# Minibinder designs against an anti-sigma factor antagonist

The target was an anti-sigma factor antagonist from Pseudomonadota.

Target sequence: MSIIATTKNGVFIAMPDGRLDTNTSPEAEQLIMAAIENGENKIVIDFSKTDYISSSGLRVILKTAKVLKPKNGKAALCNTNKQIHEVLEISGFLGVLKSFDSLDEAMTFVNS

Starting binder sequence: SDEEEIERLLRLLDFLKDILEDLMDFIKEEFGDDDDELYKWIRKQYKRVVKLRKEIEKKFRRRR

Modelled complex:
Amino acid sequence: MSIIATTKNGVFIAMPDGRLDTNTSPEAEQLIMAAIENGENKIVIDFSKTDYISSSGLRVILKTAKVLKPKNGKAALCNTNKQIHEVLEISGFLGVLKSFDSLDEAMTFVNS
Amino acid sequence: SDEEEIERLLRLLDFLKDILEDLMDFIKEEFGDDDDELYKWIRKQYKRVVKLRKEIEKKFRRRR
């Protein structure tokens, strides 16, 4: 399982493929943190190919939000499936980062 | 059925309770600050999930 990353319109987009869990989260964290260290401050995590998230995956999201705050960066989520969205909603994670139904909406938000 | 959906919701709330505990520990260890706004937010969500789980269990467990 891999994570695909690209930069579009000044936004760093990370797209985990499959599961964001204990086995895959270290790669996702490393990729996102390296991007922030290289000066990216507009981050979107695109869940369009992600079917499961664990506490390890949620830790990556939290760390991203925490690291970006003192840098005045923005992060957003998008394209979550029903199960992942329910986890985010009931856990209160949507108060930490915004989630959008599309990549375009998320990109608009972080560029605003 | 309603009973199946209630059981699913209780399992989900148990899962989220465990996740939120883990996240509170993670924030403290990784960032080391007991006044952290993120820690306080997650702790508030933890309390909300625990309370909701108790209320649902009491209302929908009528098998005495």

Every structure here is a prediction, and the outcomes were computed from those models rather than measured.

## 1. L16V and F60Y

With L16V in the binder's first helix and F60Y in its second, predicted affinity increased greatly. L16 had rested against target V87 and I90. The shorter valine met I90 and S91, and binder L20 also reached S91. Position 60 made no lasting target contact either way, so a closer fit around valine was the likelier explanation, although the replacements were not tested separately. This design became the parent.

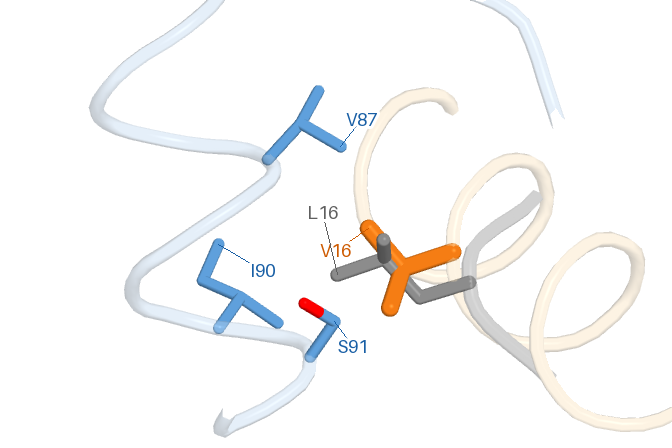
L16V beside target V87, I90 and S91, with the old side chain gray, the new one orange and target residues blue. These views use one predicted model apiece and draw its polar contacts as dashes; the text follows the consensus of the predictions, so the two can differ.

## 2. R8H and V16F

The first-helix replacements R8H and V16F were expected to give a much weaker binder. Histidine, shorter and mostly neutral, lost arginine's salt bridge to target E86. Phenylalanine lay on V87 and I90 instead of I90 and S91, while binder L12, F15 and I19 each gave up a contact. The ring may have propped the helix away from the target. The parent was kept.

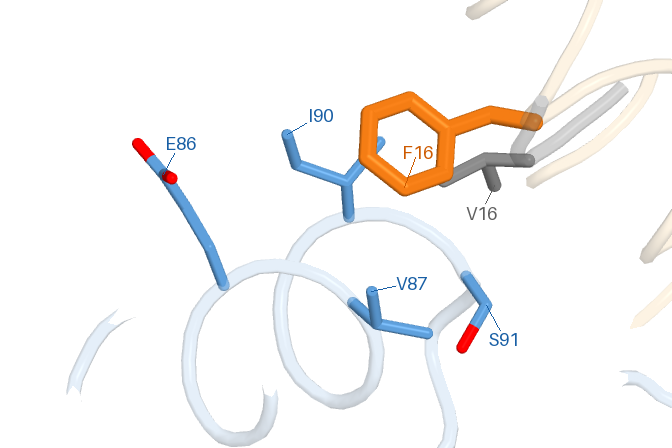
V16F with target E86, V87, I90 and S91.

## 3. L12Y and V16P

Combining L12Y and V16P in the first helix had a strongly negative predicted effect. Both positions still touched target I90, but Y12 lost E86 and P16 lost S91, and binder R8 lost its salt bridge. Proline cannot donate a helical backbone hydrogen bond, so it probably disturbed this stretch. Neither replacement was retained.

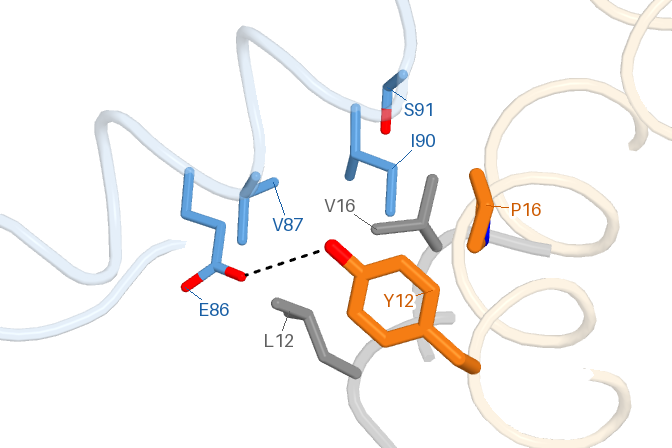
V16P and L12Y near target E86, V87, I90 and S91.

## 4. L20P and I27E

Predicted affinity fell sharply with L20P and I27E, both in the first helix. In the parent, L20 had touched target S91 and I27 had covered L62. The new design could not be placed reliably on the target, so its contacts were unknown. A mid-helix proline or a charge facing leucine could each have been responsible, and the parent stood.

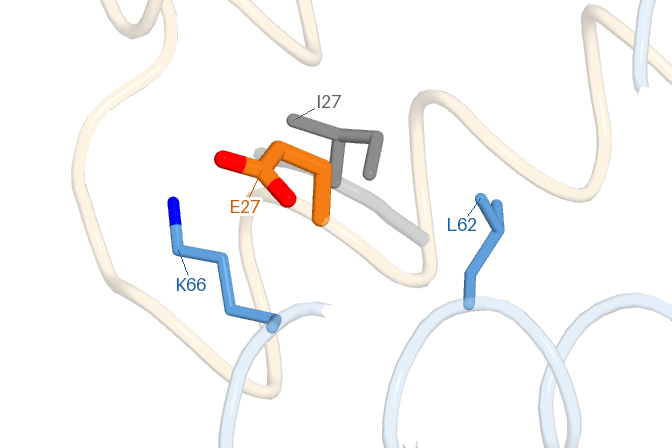
I27E with target L62 and K66.

## 5. E30Y and R48L

E30Y in the first helix and R48L in the second were computed to be unfavorable. E30 had formed a salt bridge with target K63, and R48 had hydrogen-bonded to the backbone of I90. Neither new side chain held a steady contact. Binder L13 gained contact with I90, apparently too little to offset the polar losses, and the design was set aside.

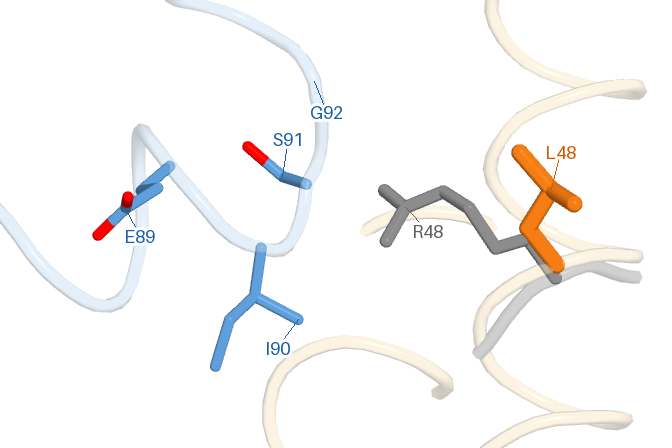
R48L beside target E89, I90, S91 and G92.

## 6. L20M and I27L

L20M and I27L left predicted affinity essentially unchanged. At these first-helix positions, methionine still met target S91 and leucine still met L62, while binder W41 rearranged its contacts around G92. Both sites seemed to tolerate another aliphatic side chain of similar size. The parent remained in place.

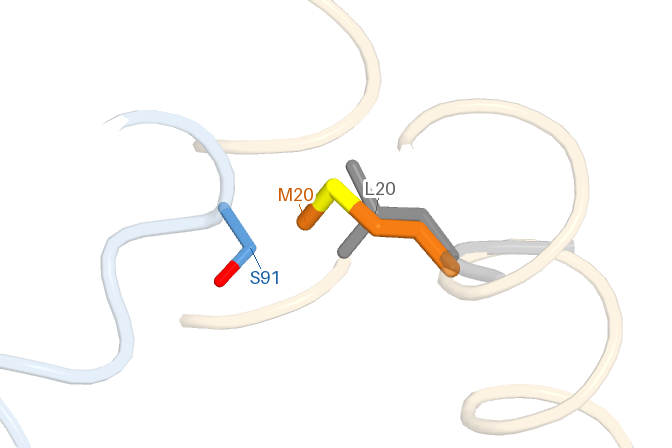
L20M next to target S91.

## 7. L13D and Q45E

The design carrying L13D in the first helix and Q45E in the second was expected to bind more weakly. Position 13 only grazed target I90 before and after, and position 45 moved from S91 to G92. These small shifts did not explain the result, although carboxylates may be costly to desolvate beside a patch with no positive partner. Both replacements were dropped.

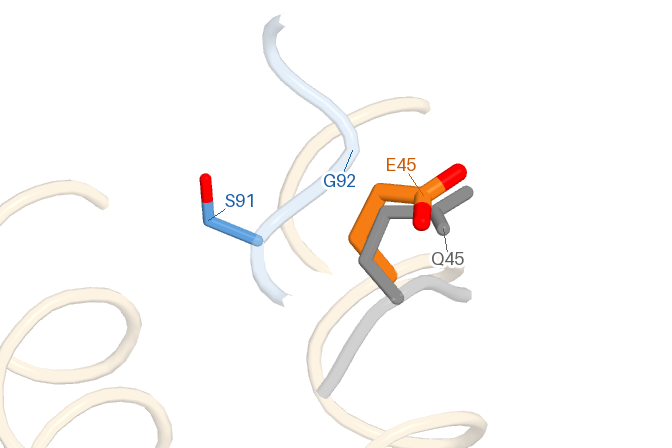
Q45E with target S91 and G92.

## 8. D22T and L23E

For D22T and L23E, midway along the first helix, the predicted effect was negative. Threonine still touched target S55 but lost aspartate's hydrogen bond to it and the salt bridge to R59. E23 paired with R59 and touched L62, but gave up leucine's packing against L58 and F93. Binder E30 also lost its bridge to K63. The new ion pair probably could not repay placing a charge among hydrophobic residues, and the parent was retained.

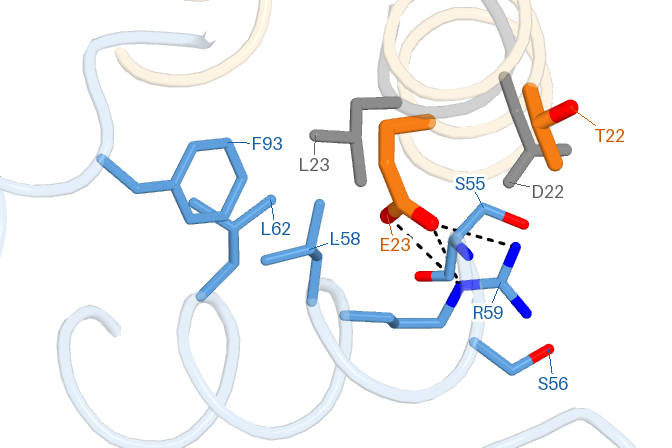
L23E and D22T among target S55, S56, L58, R59, L62 and F93.

## 9. D35W and R48V

Predicted affinity decreased with D35W in the binder's connecting loop and R48V in its second helix. The D35 salt bridge to target K66 and the R48 hydrogen bond to the I90 backbone vanished, with no steady contacts in their place. Binder D22 and E30 lost their bridges too. As in design 5, hydrophobic residues seemed poor substitutes for polar links, and the parent did not change.

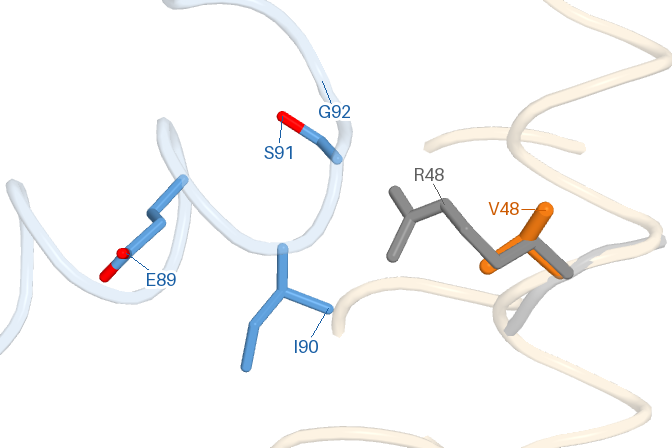
R48V near target E89, I90, S91 and G92.

## 10. L20Y and W41K

L20Y in the first helix and W41K in the second were computed to be highly unfavorable. L20 had contacted target S91, and W41 had lain across G92 and V96. No dependable bound arrangement emerged for this design. Lysine lacks the flat surface that lets tryptophan cover a glycine, and tyrosine may have crowded position 20. The pair was discarded.

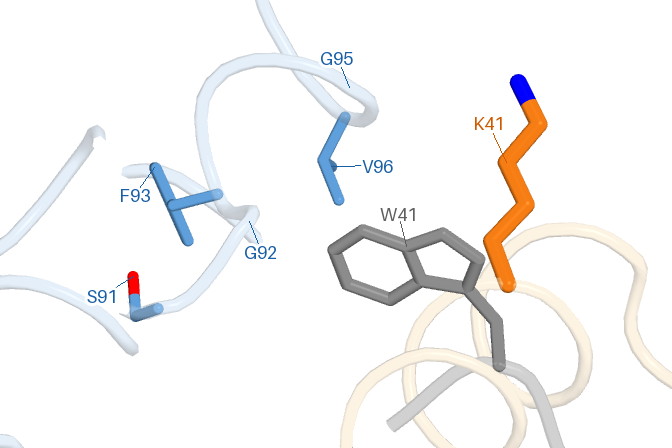
W41K with target S91, G92, F93, G95 and V96.

## 11. F15M and V16Q

A much weaker binder was expected from the adjacent first-helix replacements F15M and V16Q. Methionine lost the ring's contacts with target Y52 and V87. Glutamine kept I90 and S91 and added a hydrogen bond to the I90 backbone, yet binder R8 and L12 both let go of E86. The extra bond apparently did not compensate for poorer packing, so the parent was kept.

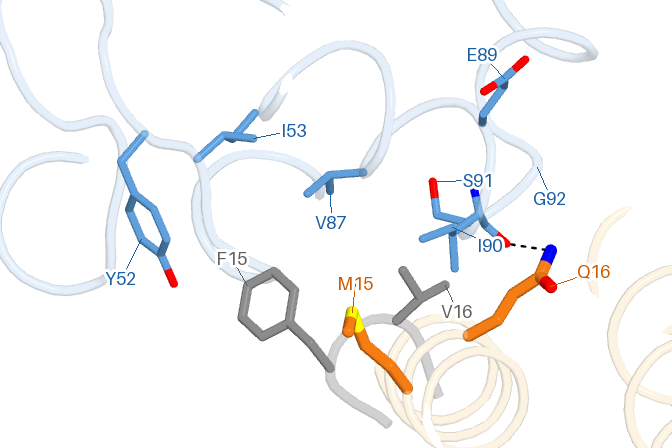
V16Q and F15M with target Y52, I53, V87, E89, I90, S91 and G92.

## 12. L13I and F26M

L13I and F26M, both in the first helix, increased predicted affinity. Position 13 remained at the fringe of target I90. F26 had touched only R59, whereas the flexible methionine also reached S55 and S56. R59 exchanged its salt bridge with binder D22 for one with E30, and binder W41 and I42 gained target F93 and L62, respectively. The contacts pointed toward methionine as the main contributor without proving it. This design became the parent.

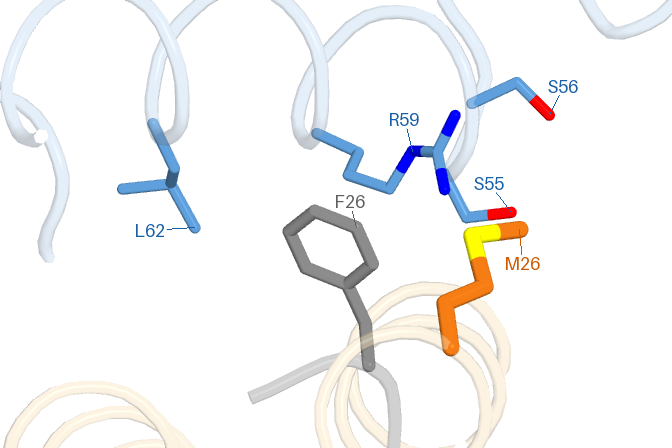
F26M beside target S55, S56, R59 and L62.

## 13. R8K and V16Y

The predicted effect of R8K and V16Y in the first helix was strongly negative. Lysine kept the positive charge but not the salt bridge to target E86. Tyrosine held V87 and I90 but lost S91, and binder L12 and I19 shed contacts. The resemblance to design 2 suggested that an aromatic ring was too large at position 16, and neither replacement went forward.

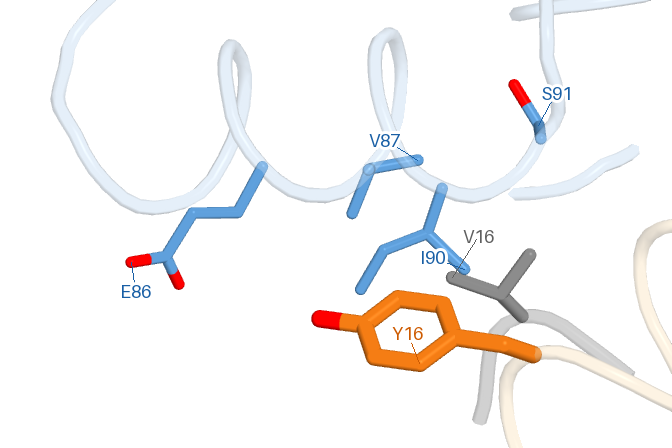
V16Y with target E86, V87, I90 and S91.

## 14. V16I and L20F

V16I and L20F, one turn apart on the first helix, greatly decreased predicted affinity. Isoleucine kept target I90 and S91 but lost V87, while phenylalanine added F93 to the existing S91 contact. Binder V49 lost I90. Such modest changes did not account for so large a drop, though enlarging both neighbors may have overfilled the space around S91. The parent stood.

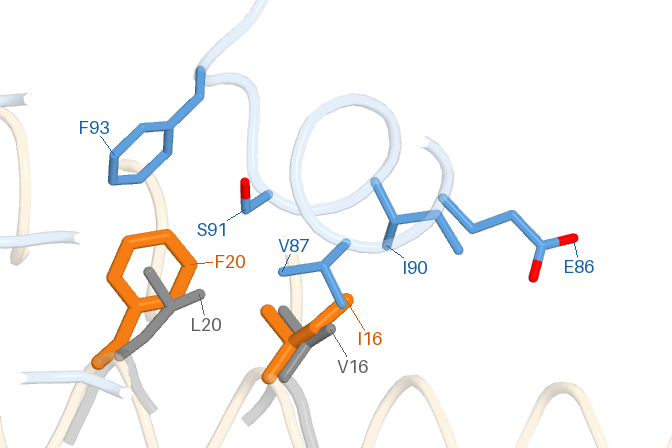
V16I and L20F near target E86, V87, I90, S91 and F93.

## 15. V16M and W41T

With V16M in the first helix and W41T in the second, the design was expected to be a far weaker binder. Methionine lost target S91, and threonine only brushed G92, where tryptophan had covered G92, F93 and V96. The binder shifted, gaining contacts at L62 and K63 while its R8 and L12 came away from the target. Either replacement could have unseated it, and both were dropped.

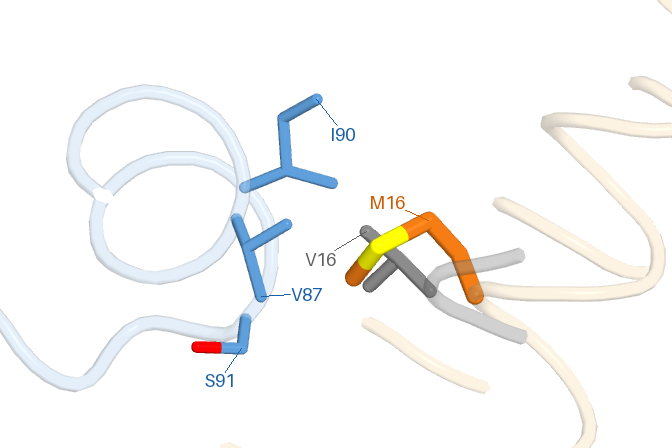
V16M beside target V87, I90 and S91.

## 16. F15R and I19L

F15R and I19L in the first helix were computed to be favorable. Arginine gave up the ring's packing on target Y52 and V87 and hydrogen-bonded to the backbone of I53, in a loop. Leucine kept isoleucine's contacts with S54 and L58, and the S55 contact became a hydrogen bond involving backbone. Binder L38 gained K66, while L23 lost L62 and M26 lost R59. The new hydrogen bonds plausibly outweighed the lost packing, and this design became the parent.

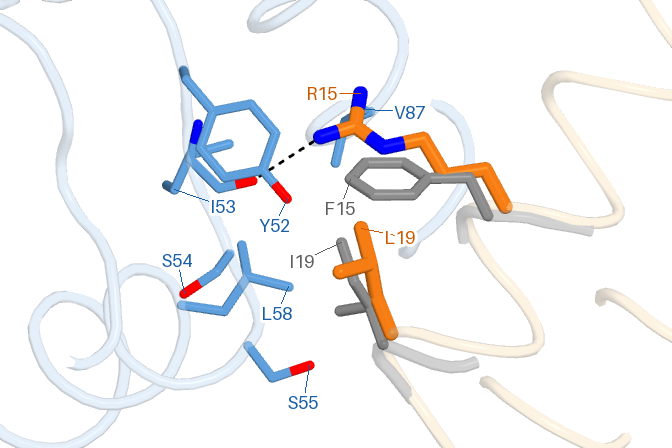
I19L and F15R with target Y52, I53, S54, S55, L58 and V87.

## 17. I6L and D18G

I6L and D18G made no appreciable difference to predicted affinity. Position 6 had no steady target contact with either residue, and glycine removed only a glancing touch on target S55. These first-helix side chains appeared to contribute little to the interface. The parent was retained.

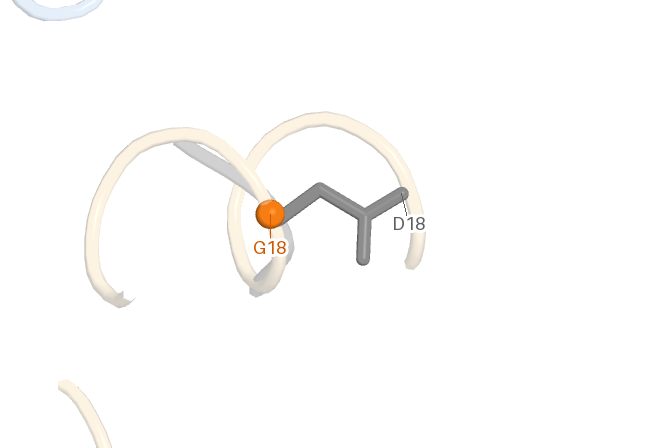
D18G, with no target residue close enough to be drawn.

## 18. F31Y and Y39F

The predicted effect was about neutral for F31Y, late in the first helix, and Y39F, in the second. F31 had skimmed target K63 and K66, and tyrosine skimmed only K63, against which binder E30 no longer packed. Position 39 made no lasting contact either way. Adding or removing a hydroxyl at these peripheral sites seemed to matter little, and the parent was kept.

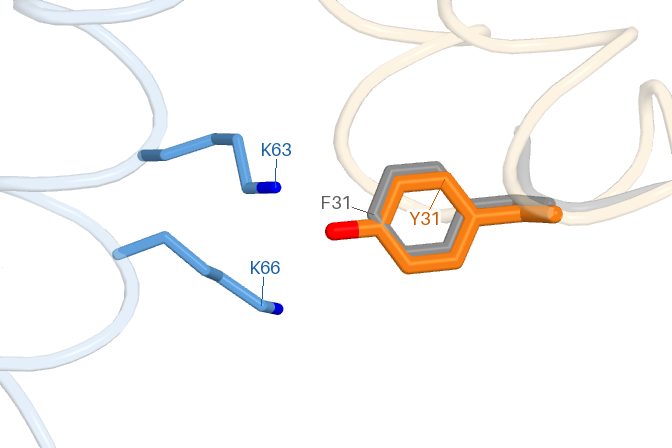
F31Y near target K63 and K66.

## The resulting binder

Design 16 was the best overall, with a confidently modelled interface and a much higher predicted affinity than the start. It carried L13I, F15R, L16V, I19L, F26M and F60Y.

Final binder sequence: SDEEEIERLLRLIDRVKDLLEDLMDMIKEEFGDDDDELYKWIRKQYKRVVKLRKEIEKKYRRRR

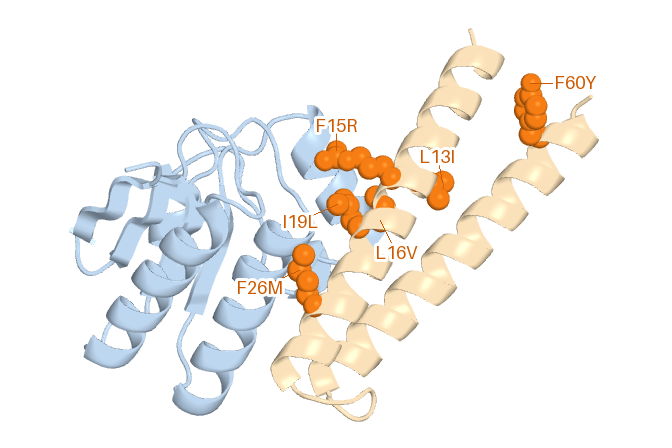
The whole final complex, with the target pale blue, the binder pale orange and side chains that differ from the start as orange spheres.

## What the predictions favor

Because replacements always came in pairs, preferences at single positions are inferences. The predictions favored a closely fitted hydrophobic core, with a small valine at binder position 16 against target V87, I90 and S91. Every design with something else there did much worse than its valine counterpart. Around it, they favored aliphatic residues: L12 on target I90, L19 on L58, leucine or methionine at 20 on S91, L23 on R59 and F93, and M26 on S55 and S56. From the second helix, binder W41 supplied a broad ring over target L62, G92, F93 and V96, with L38 and I42 also covering L62.

At the rim, the predictions favored polar side chains with definite partners: binder R8 with target E86, E30 with R59 and K63, and R15 and R48 with the backbones of I53 and I90. They argued against prolines in the first helix, aromatic rings at 16 or 20, acids at 13, 23, 27 or 45, losing the ring at 41, and hydrophobic substitutes for the rim's polar links.